# A minibinder against cysteine dioxygenase, side chain by side chain

The starting design was a helical, 64-residue minibinder that lay across loops and strands of a cysteine dioxygenase from Planctomycetia.

Target sequence: MTSGLQTCFIRSVPDLQRVLGEIRRPLDEDELRQLAERIRLDRSAWEPHVQYRSDRFCYRTIYASAWFEVNVIGWRGGQQSSVHDHHGTACCVLVLDGVMTNIDYTSGGDGDLCETGRIQLQPGEILCRSDQAIHCCGNVDPAGDDLATLHLYSPPLLPLEQRRHDRG

Starting design: GISYISKFLSEAGKKVLKYIKRLSKFNPKVKKLLDKFIKKHKNNPEGLKEDFKELVKEIYKEIQ

This is the structural model for those sequences.
Amino acid sequence: MTSGLQTCFIRSVPDLQRVLGEIRRPLDEDELRQLAERIRLDRSAWEPHVQYRSDRFCYRTIYASAWFEVNVIGWRGGQQSSVHDHHGTACCVLVLDGVMTNIDYTSGGDGDLCETGRIQLQPGEILCRSDQAIHCCGNVDPAGDDLATLHLYSPPLLPLEQRRHDRG
Amino acid sequence: GISYISKFLSEAGKKVLKYIKRLSKFNPKVKKLLDKFIKKHKNNPEGLKEDFKELVKEIYKEIQ
Repeated sequence: MTSGLQTCFIRSVPDLQRVLGEIRRPLDEDELRQLAERIRLDRSAWEPHVQYRSDRFCYRTIYASAWFEVNVIGWRGGQQSSVHDHHGTACCVLVLDGVMTNIDYTSGGDGDLCETGRIQLQPGEILCRSDQAIHCCGNVDPAGDDLATLHLYSPPLLPLEQRRHDRG
Repeated sequence: GISYISKFLSEAGKKVLKYIKRLSKFNPKVKKLLDKFIKKHKNNPEGLKEDFKELVKEIYKEIQ
């Protein structure tokens, strides 16, 4: 029971940015899931932030700090991420529009990946993953309609200092 | 190879390199990028830190 607190839905990108800017530590998976569950972006709120490419999925970072990275990603039919995990980073994905497929793997003793599960997510659904889950995700049907997703990472997926420039 | 390169990285950079090496075991695109970086820098520190930052950027384009 949470006494004295009210759940406030986040209905715009500026409000999401403001909420994240008030948090000055990384969140674990459960905390990140609870934050993601407050997000209610209608099409007019997210559509200006999504881009699509013909050759690969296209991400746009809409917020970055020492504790969070948030991307809006556009996926044409047939576009998927490479297989990976998120070592040290909690991840939650919210489907904005379209159908996202997530495929889970385990690394076999032979060095090859073995698919262990596959699920589809519809708009409004959220998938959160621990940092060690090996997976890929995206828009697996080449004839499928466009997919748009919101990805929340805490801390940033790869250290931003290593990606951009060390700022000290 | 990897042990030589690690001498020129911060502790955070060493952790990222370790992660990239682990990804390369099951991700062919990451393996190609890592192998190119190691080949260039296995006994050559010139431009290593800059190239490592570019390696990290390229790998980020492959994962989400």

All structures here were modelled, and every binding outcome is a prediction from those models rather than a measurement.

The binder's helix 2 ran along the target loop from Val83 to His87. Helix 4 rested against target Leu157 and Leu158, while the binder's terminal Gln64 reached the strands bearing target Asn71, Ile73 and Tyr153. Each round edited the best binder so far, called the parent sequence.

## Helix 2 and the C-terminal end

Round 1 tried Asn27→Asp + Phe52→Gln. Asn27, just past helix 2, hydrogen-bonded to the backbone of target Val83, while Phe52 in helix 4 grazed target Gln162. With these edits, the binder was expected to bind far less tightly, and it could not be placed reliably. Aspartate's side chain cannot donate a hydrogen bond, and losing phenylalanine may have loosened the fold, so either edit could have been responsible.

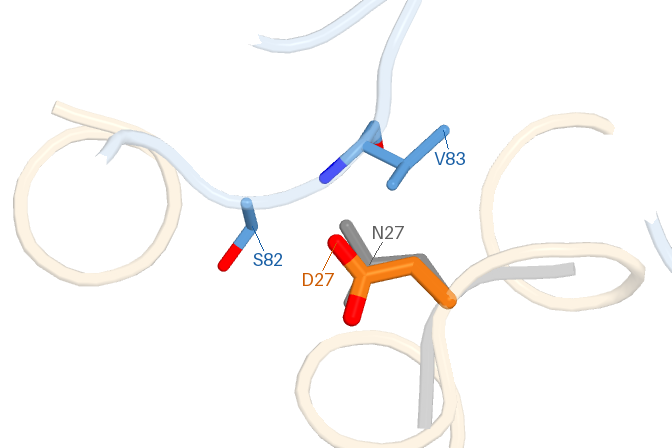
Asn27→Asp laid onto the parent's pose, with the old side chain gray, the new one orange, and target Ser82 and Val83 blue. Throughout, dashed lines are the polar contacts of just the one model drawn; the description keeps to bonds found in a majority of the models.

Round 2 made Phe26→Asn + Val56→Gln. Phe26 in helix 2 sat against target Val83, His84, Leu113 and Ile134, and Val56 in helix 4 against target Leu158. Predicted binding held. Asn26 kept only target Leu113 and Gln56 made glancing contacts, but the backbone of binder Ile63 gained hydrogen bonds to target His84 and His86, perhaps compensating.

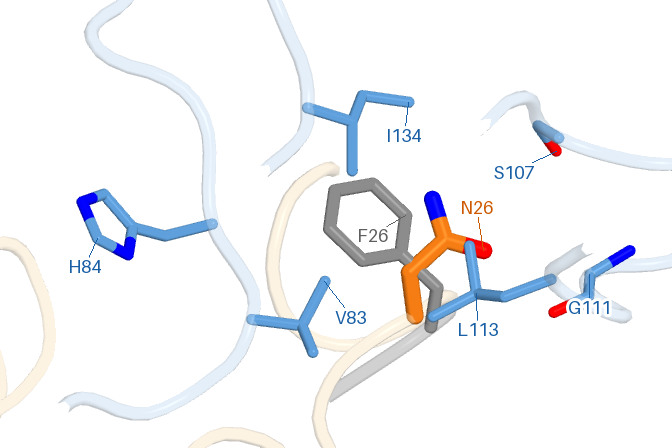
Phe26→Asn beside target Val83, His84, Leu113 and Ile134.

Round 3 combined Phe52→Tyr + Glu62→His. Phe52 was peripheral, whereas Glu62 in helix 4 bonded to target Ser82 through both backbone and side chain. The variant was predicted to roughly match the parent sequence. Tyr52 stayed peripheral and His62 kept the backbone bond, suggesting that the glutamate side chain was dispensable.

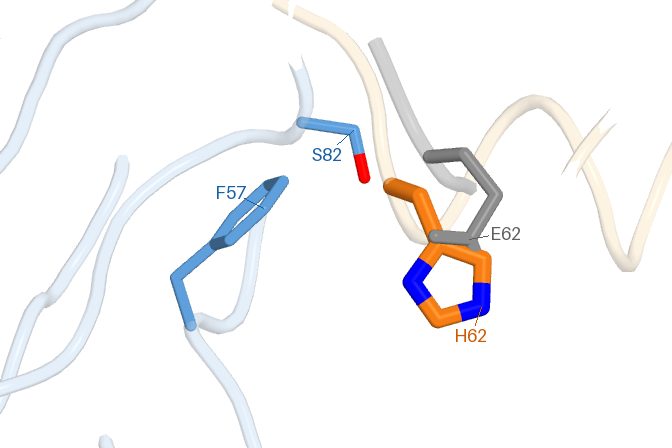
Glu62→His near target Phe57 and Ser82.

Round 4 introduced Arg22→Tyr + Ile63→Thr. Arg22 in helix 2 formed a salt bridge with target Asp85 and a hydrogen bond with target His87; Ile63 in helix 4 leaned on target His84 and Leu157. The pair greatly hindered predicted binding, leaving no dependable pose. Losing the charge pair, the hydrophobic bulk or both could explain it.

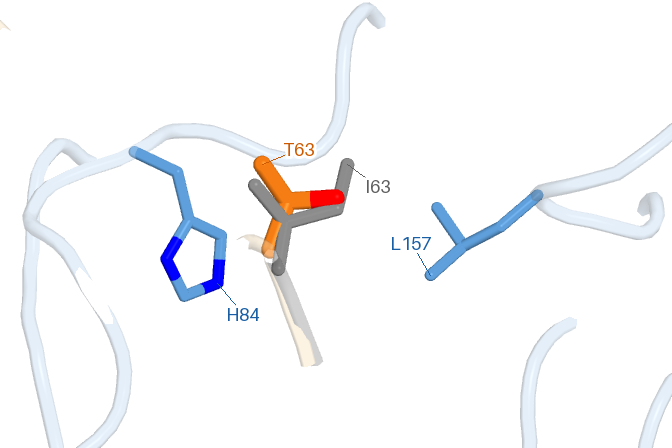
Ile63→Thr beside target His84 and Leu157.

Round 5 tried Ile63→Leu + Gln64→Leu. Besides altering that same isoleucine, it removed a glutamine that touched target Phe57 and Ile73 and hydrogen-bonded to target Asn71 and Tyr153. The computed effect on binding was unfavorable. With the pose uncertain, the change in shape could not be separated from the loss of polarity.

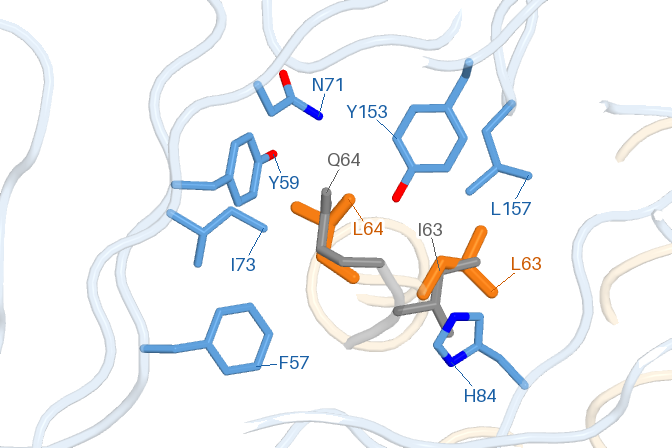
Ile63→Leu + Gln64→Leu among target Phe57, Asn71, His84, Tyr153 and Leu157.

Round 6 made Ala12→Gln + Val56→Gln. Ala12 in helix 2 had no steady partner, and Val56 touched target Leu158. With both glutamines, the binder was expected to bind about as tightly. Gln12 reached target Pro159 and Gln56 shifted to target Gln162, apparently an even trade.

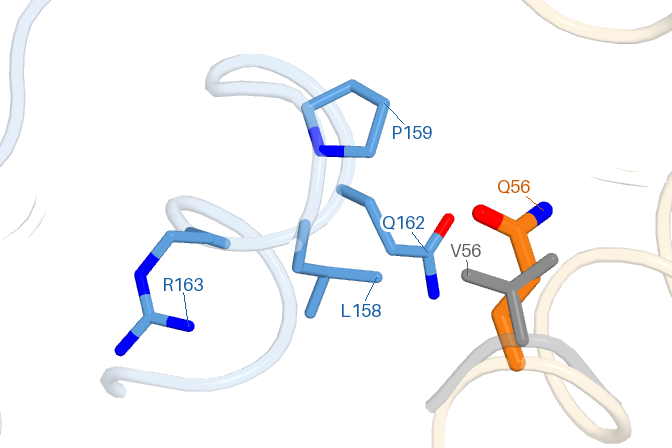
Val56→Gln near target Leu158, Pro159 and Gln162.

Round 7 tested Ile63→His alone, at the contact with target His84 and Leu157. Predicted binding worsened, and no convincing pose emerged. A flat, polar ring probably suited this spot less well than a branched hydrocarbon.

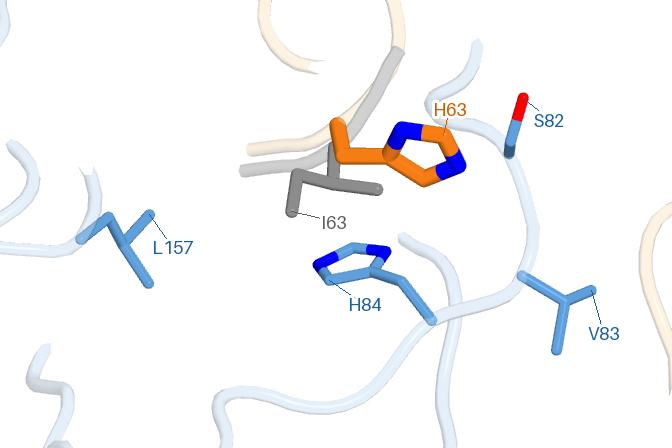
Ile63→His beside target Ser82, Val83, His84 and Leu157.

## Around the target's His84 loop

Round 8 paired Leu23→Ser + Phe26→Leu in helix 2. Both old side chains touched target His84, with Phe26 also covering the neighbouring hydrophobic patch. The edits hindered predicted binding and left the placement unresolved. Since asparagine had been tolerated at position 26, suspicion fell on losing Leu23, though that edit was never isolated.

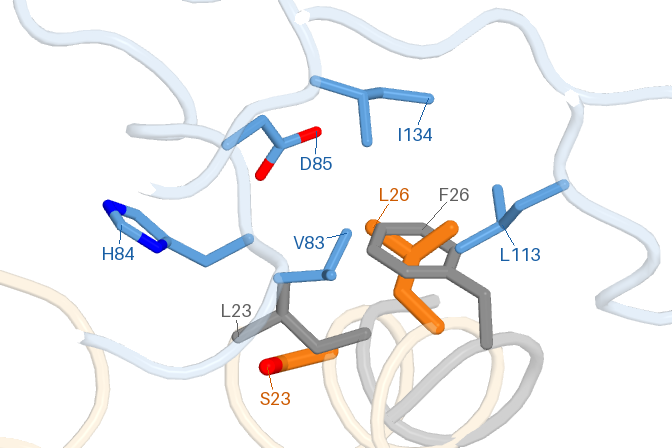
Leu23→Ser + Phe26→Leu near target Val83, His84, Leu113 and Ile134.

Round 9 paired Ala12→Thr + Phe26→Tyr, changing the unengaged alanine and the ring over target Leu113 and Ile134. The computed effect on binding was favorable, and this became the parent sequence. Tyr26 preserved the ring's packing and added hydrogen bonds to the side chain and backbone of target Asp85, while Thr12 met target Pro159. The tyrosine hydroxyl was a plausible contributor, but the credit belonged to the pair.

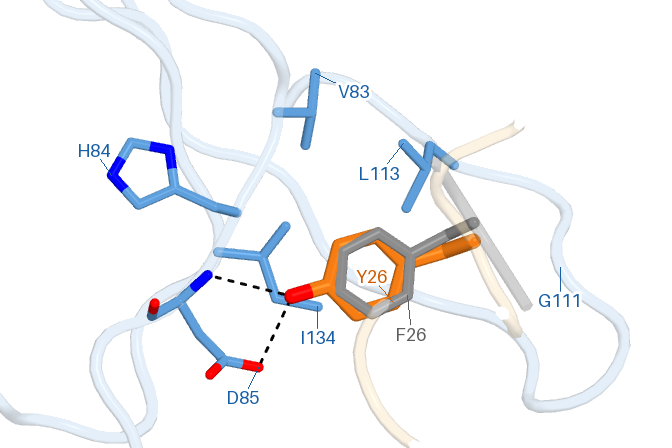
Phe26→Tyr beside target His84, Asp85, Leu113 and Ile134.

Round 10 made Glu62→Asp, where the glutamate now held target Ser82 only through its backbone. With the shorter acid, the binder was expected to bind about as tightly. The backbone bond survived, again suggesting that this side chain mattered little.

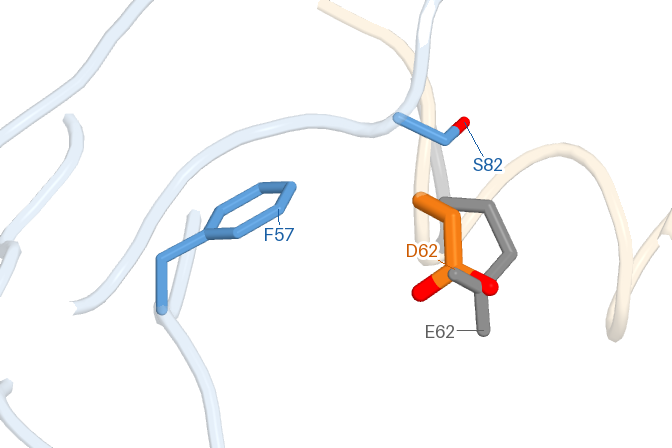
Glu62→Asp near target Phe57 and Ser82.

Round 11 tried Asn27→Pro + Ile63→Trp. Asn27 bonded to target Ser82 and Val83, and Ile63 still touched target His84 and Leu157. Predicted binding worsened sharply, with no trustworthy pose. Proline could not supply asparagine's hydrogen bonds, and tryptophan may have been too bulky.

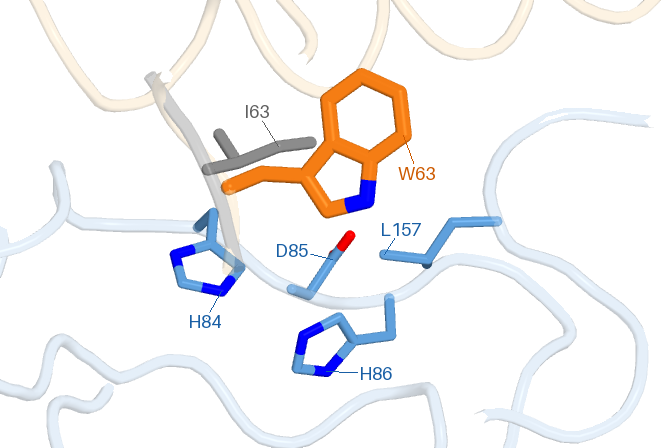
Ile63→Trp beside target His84, Asp85, His86 and Leu157.

Round 12 made Tyr26→Trp + Lys53→Glu. Tyr26 bonded to target Asp85, while Lys53 in helix 4 skimmed target Glu161 and nearby loop residues. The parent sequence was predicted to remain the better binder. Trp26 covered much of the same patch without the hydrogen bonds, a likely cost, although placing Glu53 near an acidic residue may also have hurt.

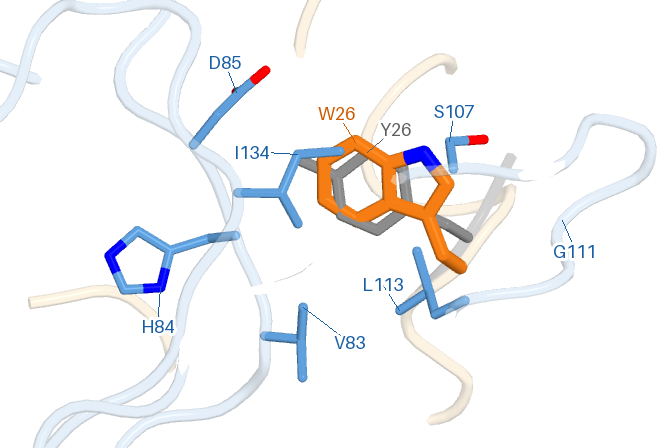
Tyr26→Trp among target His84, Asp85, Gly111, Leu113 and Ile134.

Round 13 combined Tyr26→Leu + Val56→Asp, replacing that same tyrosine and a valine lying against target Leu158 and Gln162. These edits hindered modelled binding. Leu26 retained only target Ile134, Asp56 moved to target Leu160, and binder Glu62 lost its backbone pairing with target Ser82. Losing the tyrosine's bonds and putting a charge beside leucines were both plausible penalties.

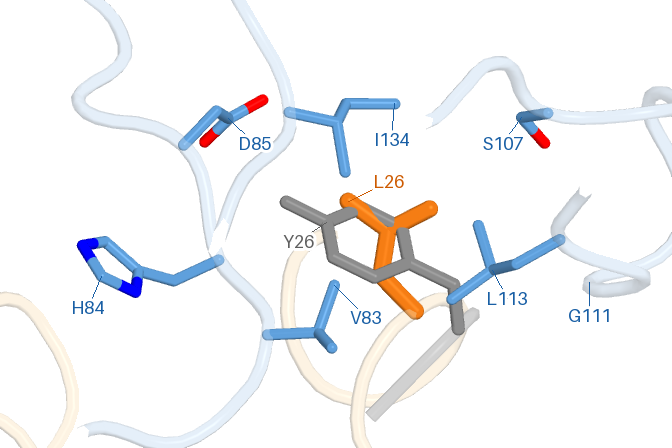
Tyr26→Leu near target His84, Asp85, Leu113 and Ile134.

Round 14 tested Tyr19→Ala in helix 2. The tyrosine bonded to the backbone of target Asp85 and touched target His87, Leu157 and Leu158. The predicted effect on binding was essentially null, and the parent sequence was kept. Ala19 touched only target His87, so the contacts did not explain this tolerance.

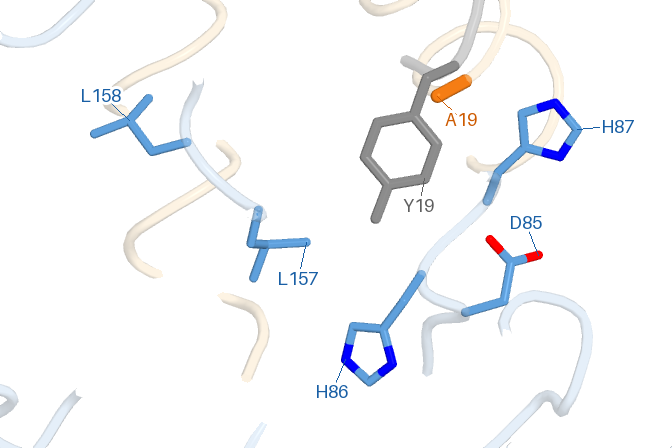
Tyr19→Ala beside target Asp85, His87, Leu157 and Leu158.

## Helix 4 against the target's strands and tail

Round 15 tested Tyr60→Ala in helix 4. This tyrosine bonded to target Glu69 and Asn71 and touched target Tyr59, Leu157, Leu158 and Arg163. With alanine, the binder was expected to bind far more tightly, and the edit joined the parent sequence. Ala60 kept target Tyr59 and Arg163, while binder Ser10 gained a hydrogen bond to target Gln162 and binder Lys53 settled against target Arg163. Perhaps the large ring, for all its contacts, had prevented better seating elsewhere.

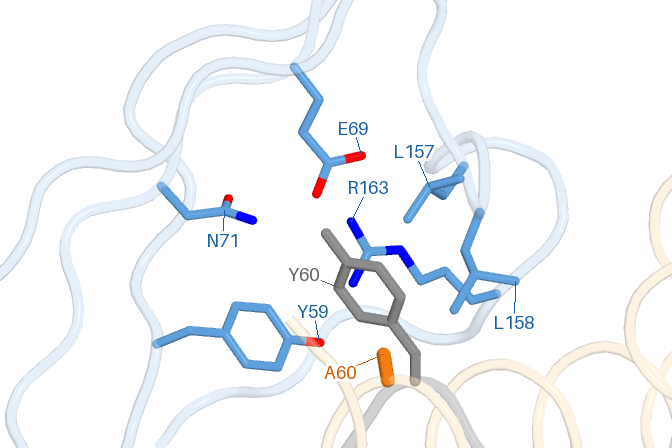
Tyr60→Ala among target Tyr59, Glu69, Asn71, Leu158 and Arg163.

Round 16 made Gln64→Leu alone. The glutamine touched target Phe57, Tyr59 and Ile73 and hydrogen-bonded to target Asn71. Predicted binding worsened. Leu64 reached target Trp75, Ser81 and His151 but lost the bond to target Asn71, and the binder's Ser10, Thr12 and Val16 let go of target Gln162. Hydrophobic packing apparently could not replace a polar group here.

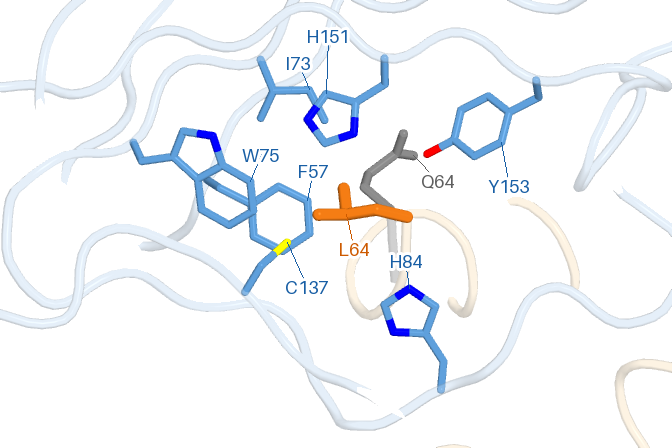
Gln64→Leu among target Phe57, Ile73, Trp75 and His151.

Round 17 tried Glu54→Lys + Lys57→Ser in helix 4. Glu54 brushed target Arg164, and Lys57 lay against target Arg164 and Asp166. The variant was predicted to bind about as well as the parent sequence, which stayed in place. Ser57 bonded to the backbone of target Arg164, but Lys54 brought positive charge close to that arginine, possibly cancelling the gain.

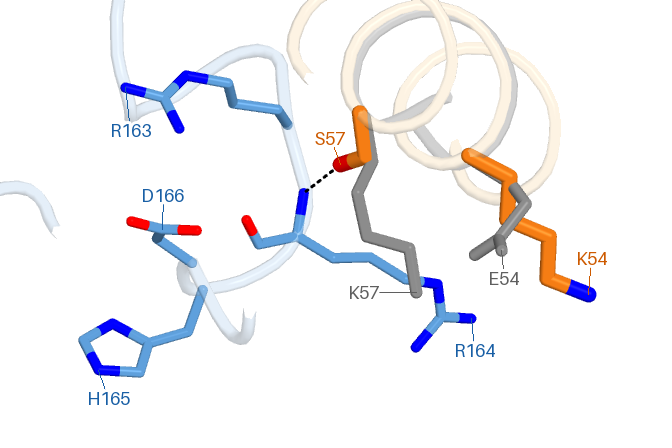
Glu54→Lys + Lys57→Ser beside target Arg163, Arg164, His165 and Asp166.

Round 18 combined Lys57→Asp + Gln64→Tyr, replacing the lysine beside target Arg164 and the glutamine bonded to target Asn71. The pair greatly helped predicted binding and was carried forward. Asp57 lay against target Arg163 and Arg164 and bonded to the backbone of target Arg164 and His165. Tyr64 nestled among target Phe57, Tyr59 and Tyr153, bonding to target Glu69 and the backbone of target Leu158. An acid probably suited the basic tail, and Tyr64 took over several former partners of binder Tyr60, but neither edit was tested alone.

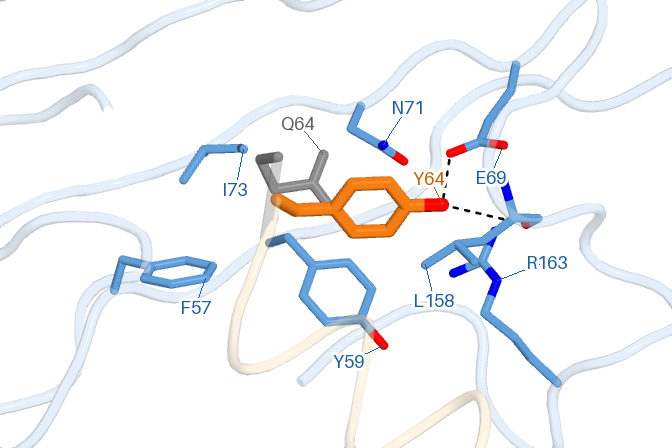
Gln64→Tyr among target Phe57, Tyr59, Glu69, Asn71 and Leu158.

## The interface as a whole

The best design came from round 18 and carried Ala12→Thr + Phe26→Tyr + Lys57→Asp + Tyr60→Ala + Gln64→Tyr. It was predicted to bind far better than the start, with a confidently modelled interface.

Final design: GISYISKFLSETGKKVLKYIKRLSKYNPKVKKLLDKFIKKHKNNPEGLKEDFKELVDEIAKEIY

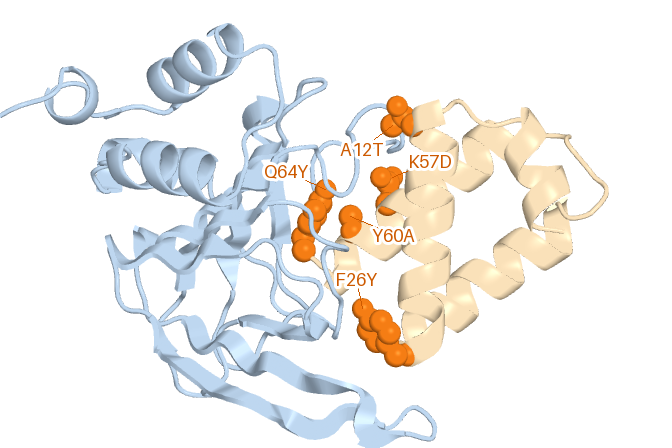
The whole final complex, with the target pale blue, the binder pale orange and side chains differing from the start as orange spheres.

Along the target's His84 loop, the predictions favored a binder with tyrosine at position 26, covering the hydrophobic patch while bonding to target Asp85, and isoleucine at 63. They also favored keeping binder Arg22, Leu23 and Asn27, although that evidence came from paired edits, as did the support for Tyr26 and Thr12. Toward the strands and tail, they favored a small residue at binder position 60, and an acid at 57 together with a hydrogen-bonding aromatic at 64.

Binder positions 19 and 62 tolerated the replacements tried. The predictions disfavored histidine at 63 and leucine at 64 individually, along with every pair that replaced Ile63 or put leucine or tryptophan at 26.